# Nanobody design against a bacterial deaminase-reductase domain protein

The target is a bacterial bifunctional deaminase-reductase C-terminal domain-containing protein.

Target sequence: MAKLQVLIAMTLNGSVPARNDSLLQWIQNSNDGFPCWRDRHTRMLYPGYPLVDLICDKEQSAPSDIYLAEIYDDSSAELLRGLSLYHLIDEMVIFLLPVISSETVPVSKHISTDKWELVRTKTFKNGICRLTYRKTLQ

Starting nanobody, numbered sequentially along its chain: QVQLQESGGGLVQAGGSLRLSCAASGSVLSKSDITWYRQAPGKQREWVATMTKSGGAFYASSVEGRFTLSRDNAKNTVYLQMNSLKPEDTAVYYCNLFLRGKNYWGQGTQVTVSS

The two are predicted to dock like this:
């Protein structure tokens, strides 16, 4: 079974960042941001990935396979909702932006109610906090 | 065993266009997702676009509106039309095929966009 990792850009009030936010651009382009995970993934998840297919594909994939989702906007937040509904997320990385957003697209409400263990933290001079959570075993 | 061959790379001026092709061996295109990745020197591999087995197309935000996927099932080939090219699009472009939990990779084709 493949491992499923989700990278989430989230404001202090639990929403997606503004589309042109310079901190979001840093998250998407910095070697300490989303790119830090891109070399190891074997399959990128996209909005609209059929969830029935995803469950089957994940099961058939090798334990060394890594499915990656990047959550930073409205359409990718819908992907997060689907992944969470079926408890498919094994590891979650939150990039917490030091802003309150007027955007109405909640991200935090779509994170599953599973128990999460904090396994790593890092802070950056631009005020971003990067938090790595692993799903607690079932 | 699926084999993939990319073609259509080259040198182009900024603002120009190229069309990349990814040809798959066998008649597997309708059962597979086809993904384009790119990698510039010294950078991590970047997802560009995916055409699903059902015919949907999805794009990275950096290329949306400029790049378009299409396919020709008779030729078992997926195309990436790249318009309004920028120097930051310079990379080796790789075709990936996903079928029943397995990834298959092509050798890559170089795209160079001069300013």
């Amino acid at each position: 079974m493949a491992k499923l990792q989700v990278l989430i850009a989230m404001t202090l009030n639990g929403s997606v960042p503004a589309r042109n936010d310079s901190l979001l651009q840093w998250i998407q382009n910095s070697n300490d941001g989303f790119p830090c995970w891109r070399d190891r993934h074997t399959r990128m998840l996209y909005p609209g990935y059929p969830l029935v297919d995803l469950i089957c594909d994940k099961e058939q994939s090798a334990p060394s396979d890594i499915y990656l989702a990047e959550i930073y906007d409205d359409s990718s937040a819908e992907l997060l909702r689907g992944l969470s509904l079926y408890h498919l997320i094994d590891e979650m990385v939150i990039f917490l932006l030091p802003v309150i957003s007027s955007e109405t697209v909640p991200v935090s409400k779509h994170i599953s109610t599973d128990k999460w263990e904090l396994v790593r933290t890092k802070t950056f001079k631009n005020g971003i906090c990067r938090l790595t959570y692993r799903k607690t075993l079932q | 065993q699926v084999q993939l061959q990319e073609s259509g790379g080259g040198l182009v001026q900024a603002g120009g266009s190229l069309r990349l092709s990814c040809a798959a061996s066998g008649s597997v295109l309708s059962k597979s997702d086809i993904t384009w990745y790119r990698q510039a020197p010294g950078k991590q591999r970047e997802w560009v676009a995916t055409m699903t087995k059902s015919g949907g197309a999805f794009y990275a935000s950096s290329v949306e509106g400029r790049f378009t996927l299409s396919r020709d099932n008779a030729k078992n080939t997926v195309y990436l039309q790249m318009n309004s090219l920028k120097p930051e699009d310079t990379a080796v472009y790789y075709c990936n095929l996903f079928l029943r939990g397995k990834n298959y990779w092509g050798q890559g084709t170089q795209v160079t966009v001069s300013s």

All structures and changes in binding described here are computed predictions, not laboratory measurements.

## Variant 1

In the nanobody's CDR3, R100 grazes target Q60, and N103 hydrogen-bonds to the backbone of target T42. What does R100Q/N103S do?

It is expected to reduce affinity, so the starting design remains the current lead. Q100 only brushes target D57 and Q60, and S103 makes faint contact with T42. Serine may be too short to keep the hydrogen bond.

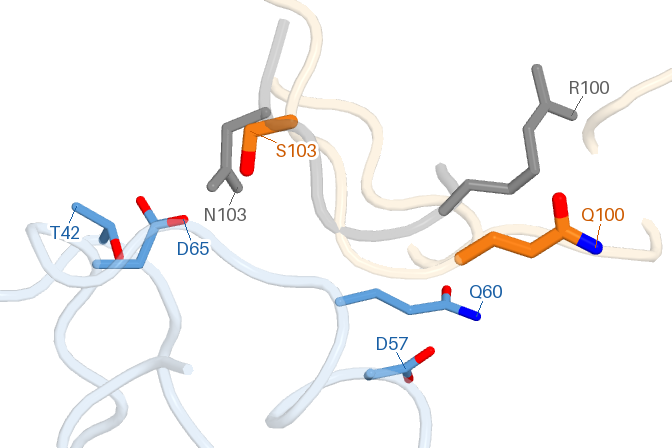
R100Q/N103S beside target T42, D57, Q60 and D65, with old side chains gray, new ones orange and target residues blue. Here and below, any dashes link polar atoms that lie close in one sampled model; only those that persist from model to model count as bonds in the text.

## Variant 2

Binder T50, in CDR2, rests against target Y46, while F98, in CDR3, lies against target R43 and D57. How does T50I/F98M fare?

Affinity is expected to fall. No reliable binding arrangement emerges, so the new contacts are unknown. Flexible methionine may be a poor substitute for a flat ring against arginine, though either change could be responsible.

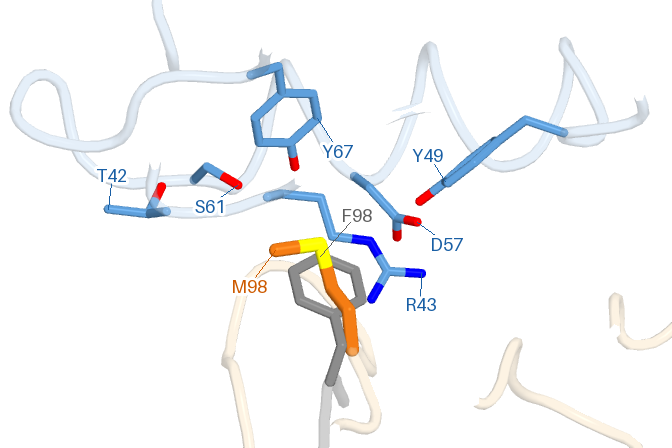
F98M with target T42, R43, Y49, D57, S61 and Y67.

## Variant 3

Neither K31 in CDR1 nor K102 in CDR3 touches the target consistently. Does K31I/K102R matter?

The pair is expected to reduce affinity. Neither new side chain finds a lasting partner, and the contacts do not explain the loss.

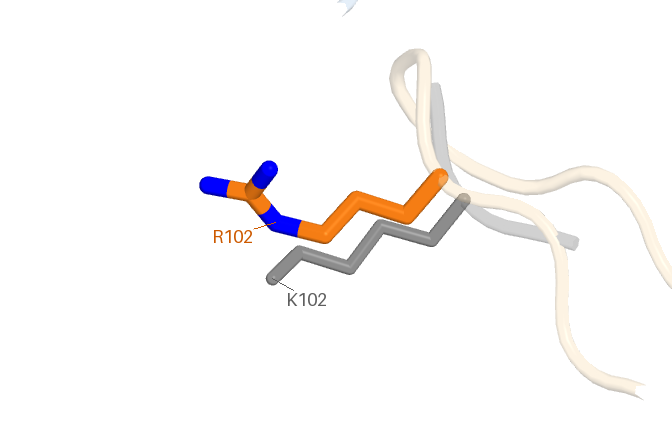
K102R, with no target residue near enough to be drawn.

## Variant 4

Binder T50 contacts target Y46, and CDR3's G101 skims target D57, Q60, S61 and D65. What follows from T50I/G101A?

This combination is expected to enhance affinity and becomes the current lead. I50 stays against Y46, A101 settles onto D57 and Q60, and binder D33 gains contact with Y46. Isoleucine plausibly offers the tyrosine more nonpolar surface, while alanine's methyl group may fill a small gap. Their shares cannot be separated.

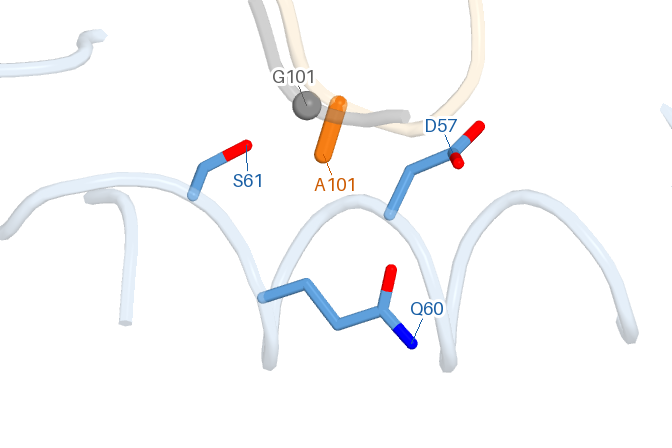
G101A with target D57, Q60 and S61.

## Variant 5

In the current lead, F98 lies against target R43 and D57, and N103 lightly touches target T42 and D65. What is the effect of F98P/N103A?

A drop in affinity is expected. P98 keeps only R43, and A103 grazes T42. Binder R100 gains a backbone hydrogen bond to R43, but binder D33 loses its salt bridge and packing with that arginine, and A101 leaves D57. Replacing the broad ring with proline may unsettle the whole patch.

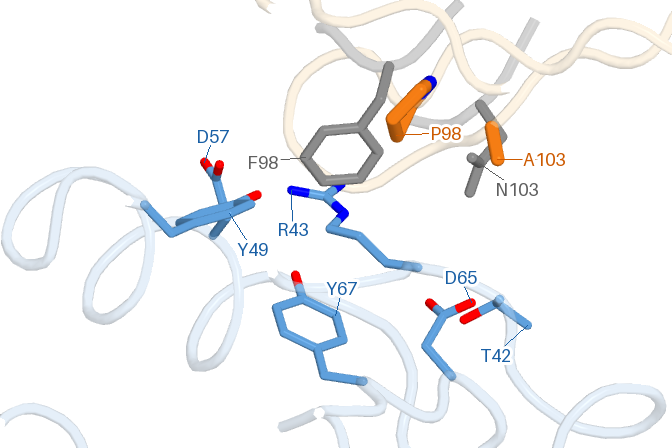
F98P/N103A with target T42, R43, Y49, D57, D65 and Y67.

## Variant 6

CDR2's T52 sits against target Y46, and F98 against target R43 and D57. How does the nanobody respond to T52Q/F98D?

The expected reduction in affinity is large, and the complex cannot be modelled with confidence. Aspartate might seem a partner for R43, but it removes the ring and could bring negative charge close to D57. The longer glutamine may also crowd Y46.

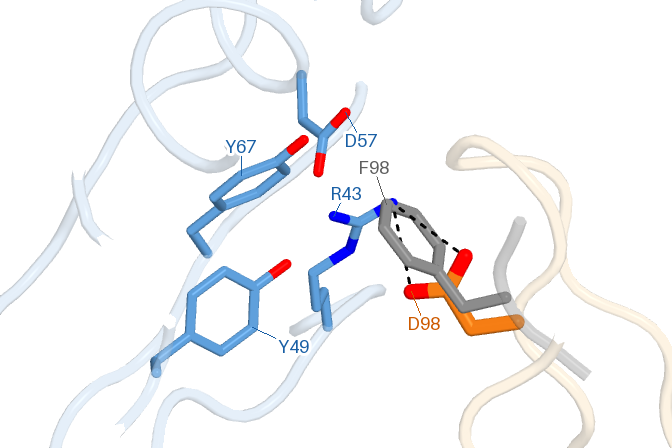
F98D with target R43, Y49, D57 and Y67.

## Variant 7

CDR1's D33 lies against target R43 and Y46, with a salt bridge to the first and a hydrogen bond to the second. CDR2's F58 covers target Y46 and P47. What happens with D33A/F58V?

These changes are expected to reduce affinity. A33 retains only nonpolar contact with Y46, and V58 hardly reaches Y46 or P47. Binder framework residue W47 gains packing and a hydrogen bond with target E70, apparently too little to replace D33's polar bonds and the ring at 58.

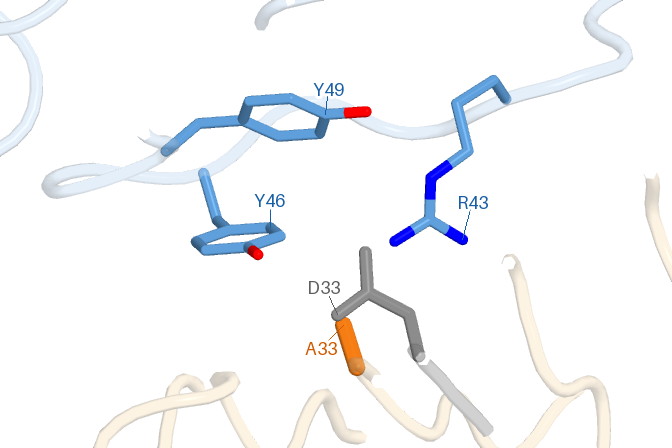
D33A with target R43, Y46 and Y49.

## Variant 8

Binder F58 meets target Y46 and P47, while A101 rests on target D57 and Q60. Where does F58Y/A101G leave the design?

Its affinity is expected to be lower. Y58 keeps the same partners, whereas G101 trades its packing for a backbone hydrogen bond to target S61. Losing the methyl group is the likelier cost, consistent with variant 4, although tyrosine's added hydroxyl could contribute.

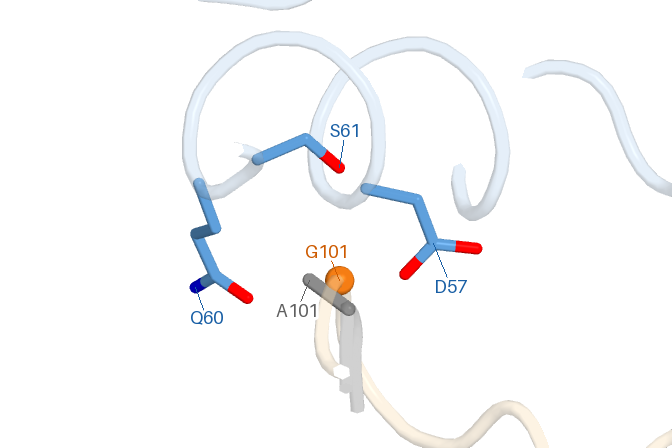
A101G with target D57, Q60 and S61.

## Variant 9

Binder F98 contacts target R43 and D57, and N103 brushes target T42 and D65. What comes of F98W/N103S?

Together they are expected to reduce affinity. W98 keeps R43 but not D57, S103 has no consistent partner, and binder A101 loses target Q60. The larger ring may shift the loop, or serine may again be too short, as suspected in variant 1.

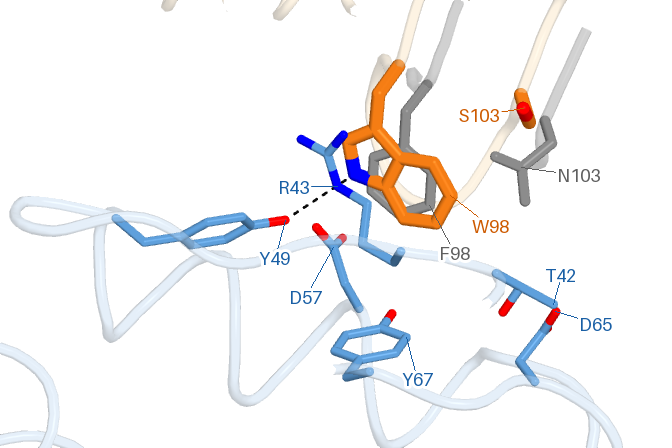
F98W/N103S with target T42, R43, Y49, D57, D65 and Y67.

## Variant 10

In CDR2, T52 touches target Y46, and F58 touches both Y46 and P47. What does T52A/F58H bring?

Affinity is expected to rise, and this variant takes over as the current lead. A52 and H58 keep their predecessors' partners, so the contacts offer no clear explanation. Perhaps a smaller side chain and a compact ring fit around Y46 more comfortably.

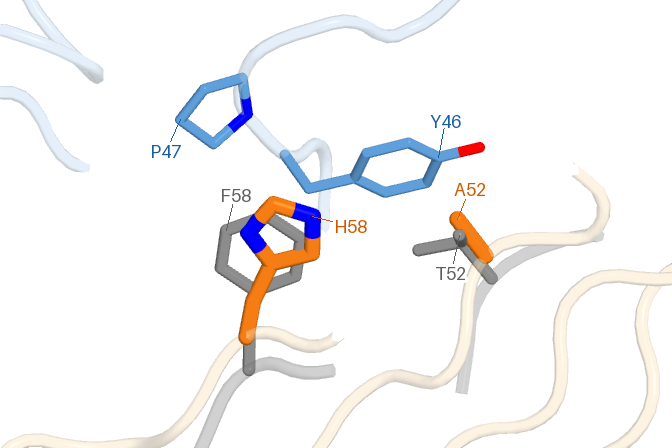
T52A/F58H with target Y46 and P47.

## Variant 11

CDR1's I34 has no consistent target contact, while CDR2's K53 forms a salt bridge with target D53. How does I34V/K53P compare with the current lead?

It is expected to reduce affinity sharply. V34 still has no partner, and P53 merely grazes target Y46. The lost salt bridge is the likely cause, and proline may also distort the loop.

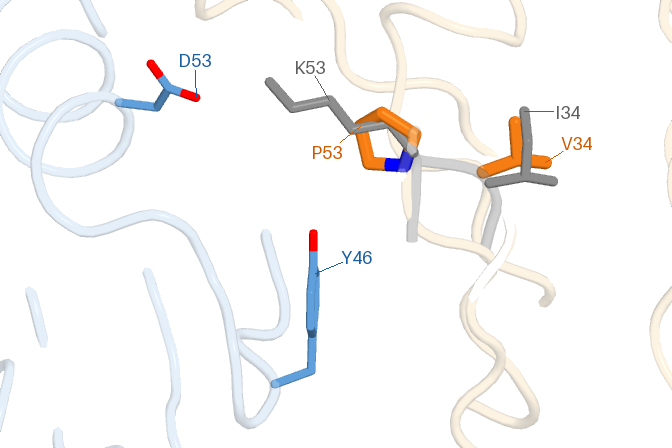
I34V/K53P with target Y46 and D53.

## Variant 12

Binder K53 pairs with target D53, and F98 lies against target R43 and D57. What results from K53P/F98W?

A large loss of affinity is expected. P53 only brushes target Y46, while W98 contacts target R43 and Y67. Binder D33 loses packing with R43, and A101 with Q60. The framework gains a salt bridge from E46 to target R38, and hydrogen bonds from W47 to target E70 and from binder S61 to target Q28, but these do not compensate. K53P, shared with variant 11, is the main suspect.

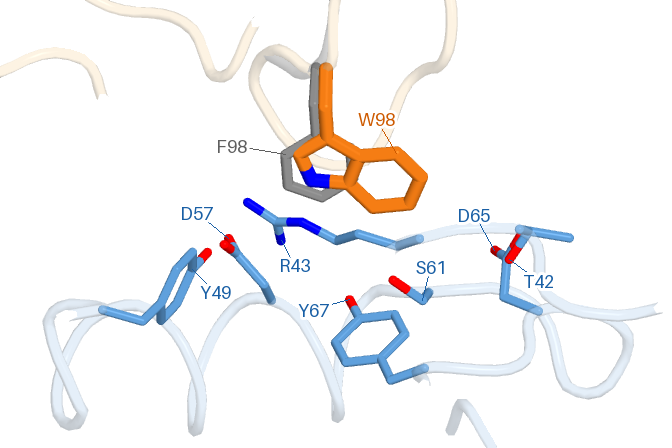
F98W with target T42, R43, Y49, D57, S61, D65 and Y67.

## Variant 13

Binder H58 rests on target Y46 and P47, and F98 on target R43 and D57. How does H58I/F98W turn out?

The changes are expected to reduce affinity. W98 lies against target R43, D57 and Y67 and hydrogen-bonds to Y49 and D57, yet I58 loses P47 and binder A101 loses Q60. As with valine in variant 7, a branched side chain at 58 may cover the target's loop less well than a ring.

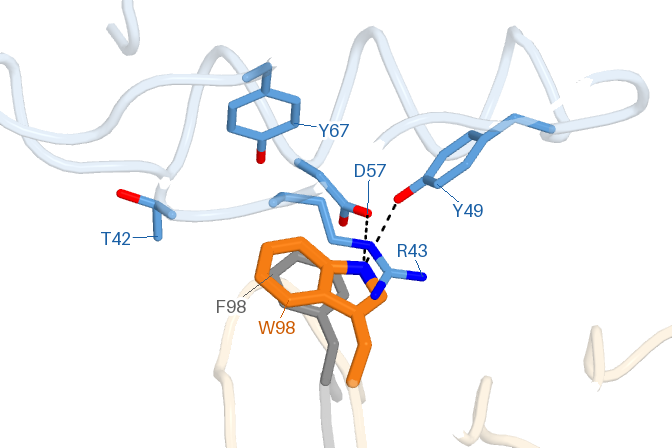
F98W with target T42, R43, Y49, D57 and Y67.

## Variant 14

In the current lead, F98 contacts target R43 and D57, and N103 hydrogen-bonds to the backbone of target T42. What is the outcome of F98W/N103Q?

The pair is expected to enhance affinity, making this the current lead. W98 now bonds to the T42 backbone and lies against target T42, R43 and D65, while Q103 lightly touches T42 and D65. Binder K53 gains contact with target P50, and R100 a backbone hydrogen bond to R43, although D33 loses packing with R43.

Tryptophan's ring NH can donate a hydrogen bond that phenylalanine cannot. Since F98W also appears in three poorer variants, any benefit seems to depend on the accompanying residues.

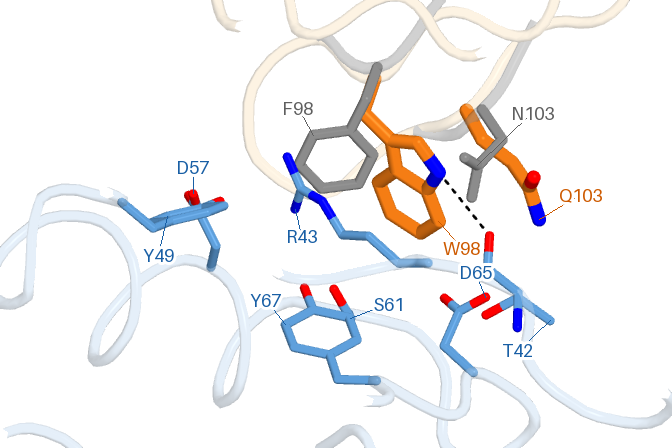
F98W/N103Q with target T42, R43, Y49, D57, S61, D65 and Y67.

## Variant 15

Binder A52 sits against target Y46, and R100 makes a backbone hydrogen bond to target R43. What does A52M/R100V do?

Affinity is expected to fall steeply, and no dependable complex is predicted. Methionine may crowd Y46, as glutamine may have in variant 6. Branched valine could also reshape CDR3, so the cause remains open.

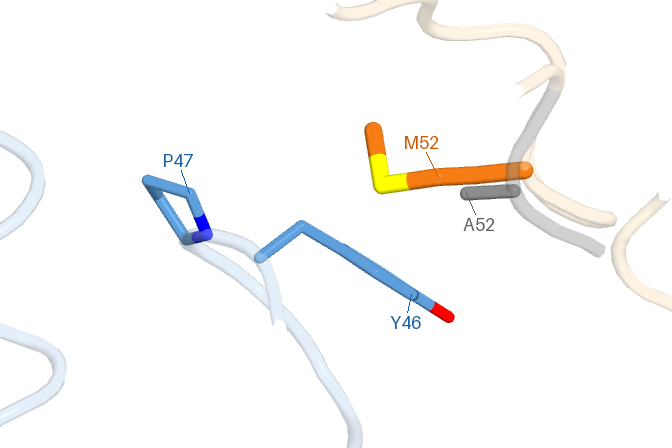
A52M with target Y46 and P47.

## Variant 16

Binder I50 contacts target M44 and Y46. W98 lies against target T42, R43 and D65 and bonds to the T42 backbone. How does I50V/W98F fare?

This variant is expected to reduce affinity. V50 no longer reaches M44, and F98 returns to R43 and D57. Binder H58 and Q103 gain hydrogen bonds to the backbones of target P47 and T42, respectively, but binder Y37 loses packing with target H41, and R100 loses its bond to R43. Both smaller side chains probably fill the interface less fully.

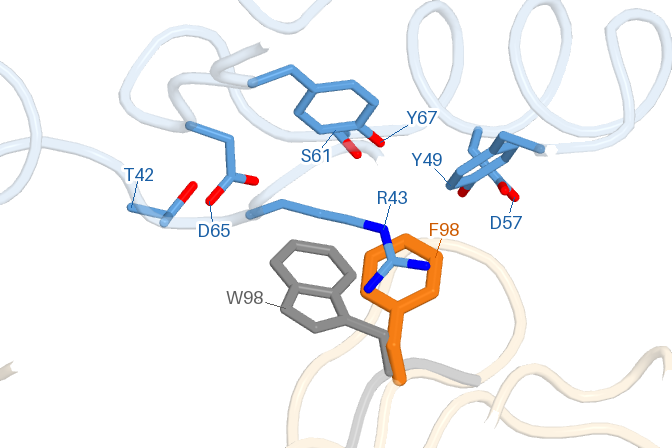
W98F with target T42, R43, Y49, D57, S61, D65 and Y67.

## Variant 17

Binder D33 forms a salt bridge with target R43 and both touches and hydrogen-bonds to Y46. W98 bonds to target T42 and lies against T42, R43 and D65. What follows from D33L/W98L?

The changes are expected to reduce affinity greatly, leaving no trustworthy model of the complex. Leucine can supply neither the charge nor the side-chain hydrogen bonds, so R43 probably loses both its acidic partner and its aromatic neighbor.

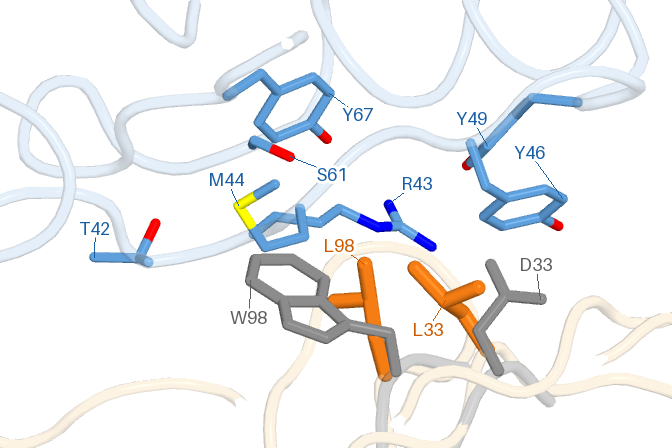
D33L/W98L, laid onto the earlier design's pose, with target T42, R43, M44, Y46, Y49, S61 and Y67.

## The resulting design

The best design is variant 14, carrying T50I/T52A/F58H/F98W/G101A/N103Q. Its interface is modelled with confidence, and its affinity is expected to be far higher than the starting nanobody's.

Final sequence: QVQLQESGGGLVQAGGSLRLSCAASGSVLSKSDITWYRQAPGKQREWVAIMAKSGGAHYASSVEGRFTLSRDNAKNTVYLQMNSLKPEDTAVYYCNLWLRAKQYWGQGTQVTVSS

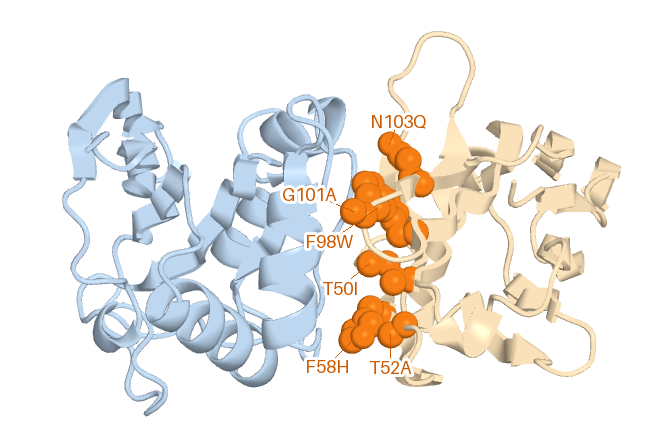
The whole final complex, with the target pale blue, the binder pale orange and side chains that differ from the start as orange spheres.

## What this target wants from a binder

The predictions favor a binder that wraps the target's loop from H41 to P50. Around target Y46, they favor nonpolar isoleucine at binder position 50, a small residue at 52 and a compact ring such as histidine at 58. Target R43 is best served by aspartate at 33 and an aromatic ring at 98, particularly tryptophan alongside Q103, where it can bond to the T42 backbone.

Lysine at 53 supplies the salt bridge to target D53, and alanine at 101 fits against target D57, Q60 and S61. Binder framework residues Y37, Q44 and W47, never varied, add contacts with target H41, D39, R38 and M44.

The predictions disfavor proline at 53, nonaromatic residues at 98, loss of the acid at 33, long side chains at 52, branched ones at 58 and very short ones at 103. Because every variant combines two changes, these preferences are inferences, firmest where several variants agree.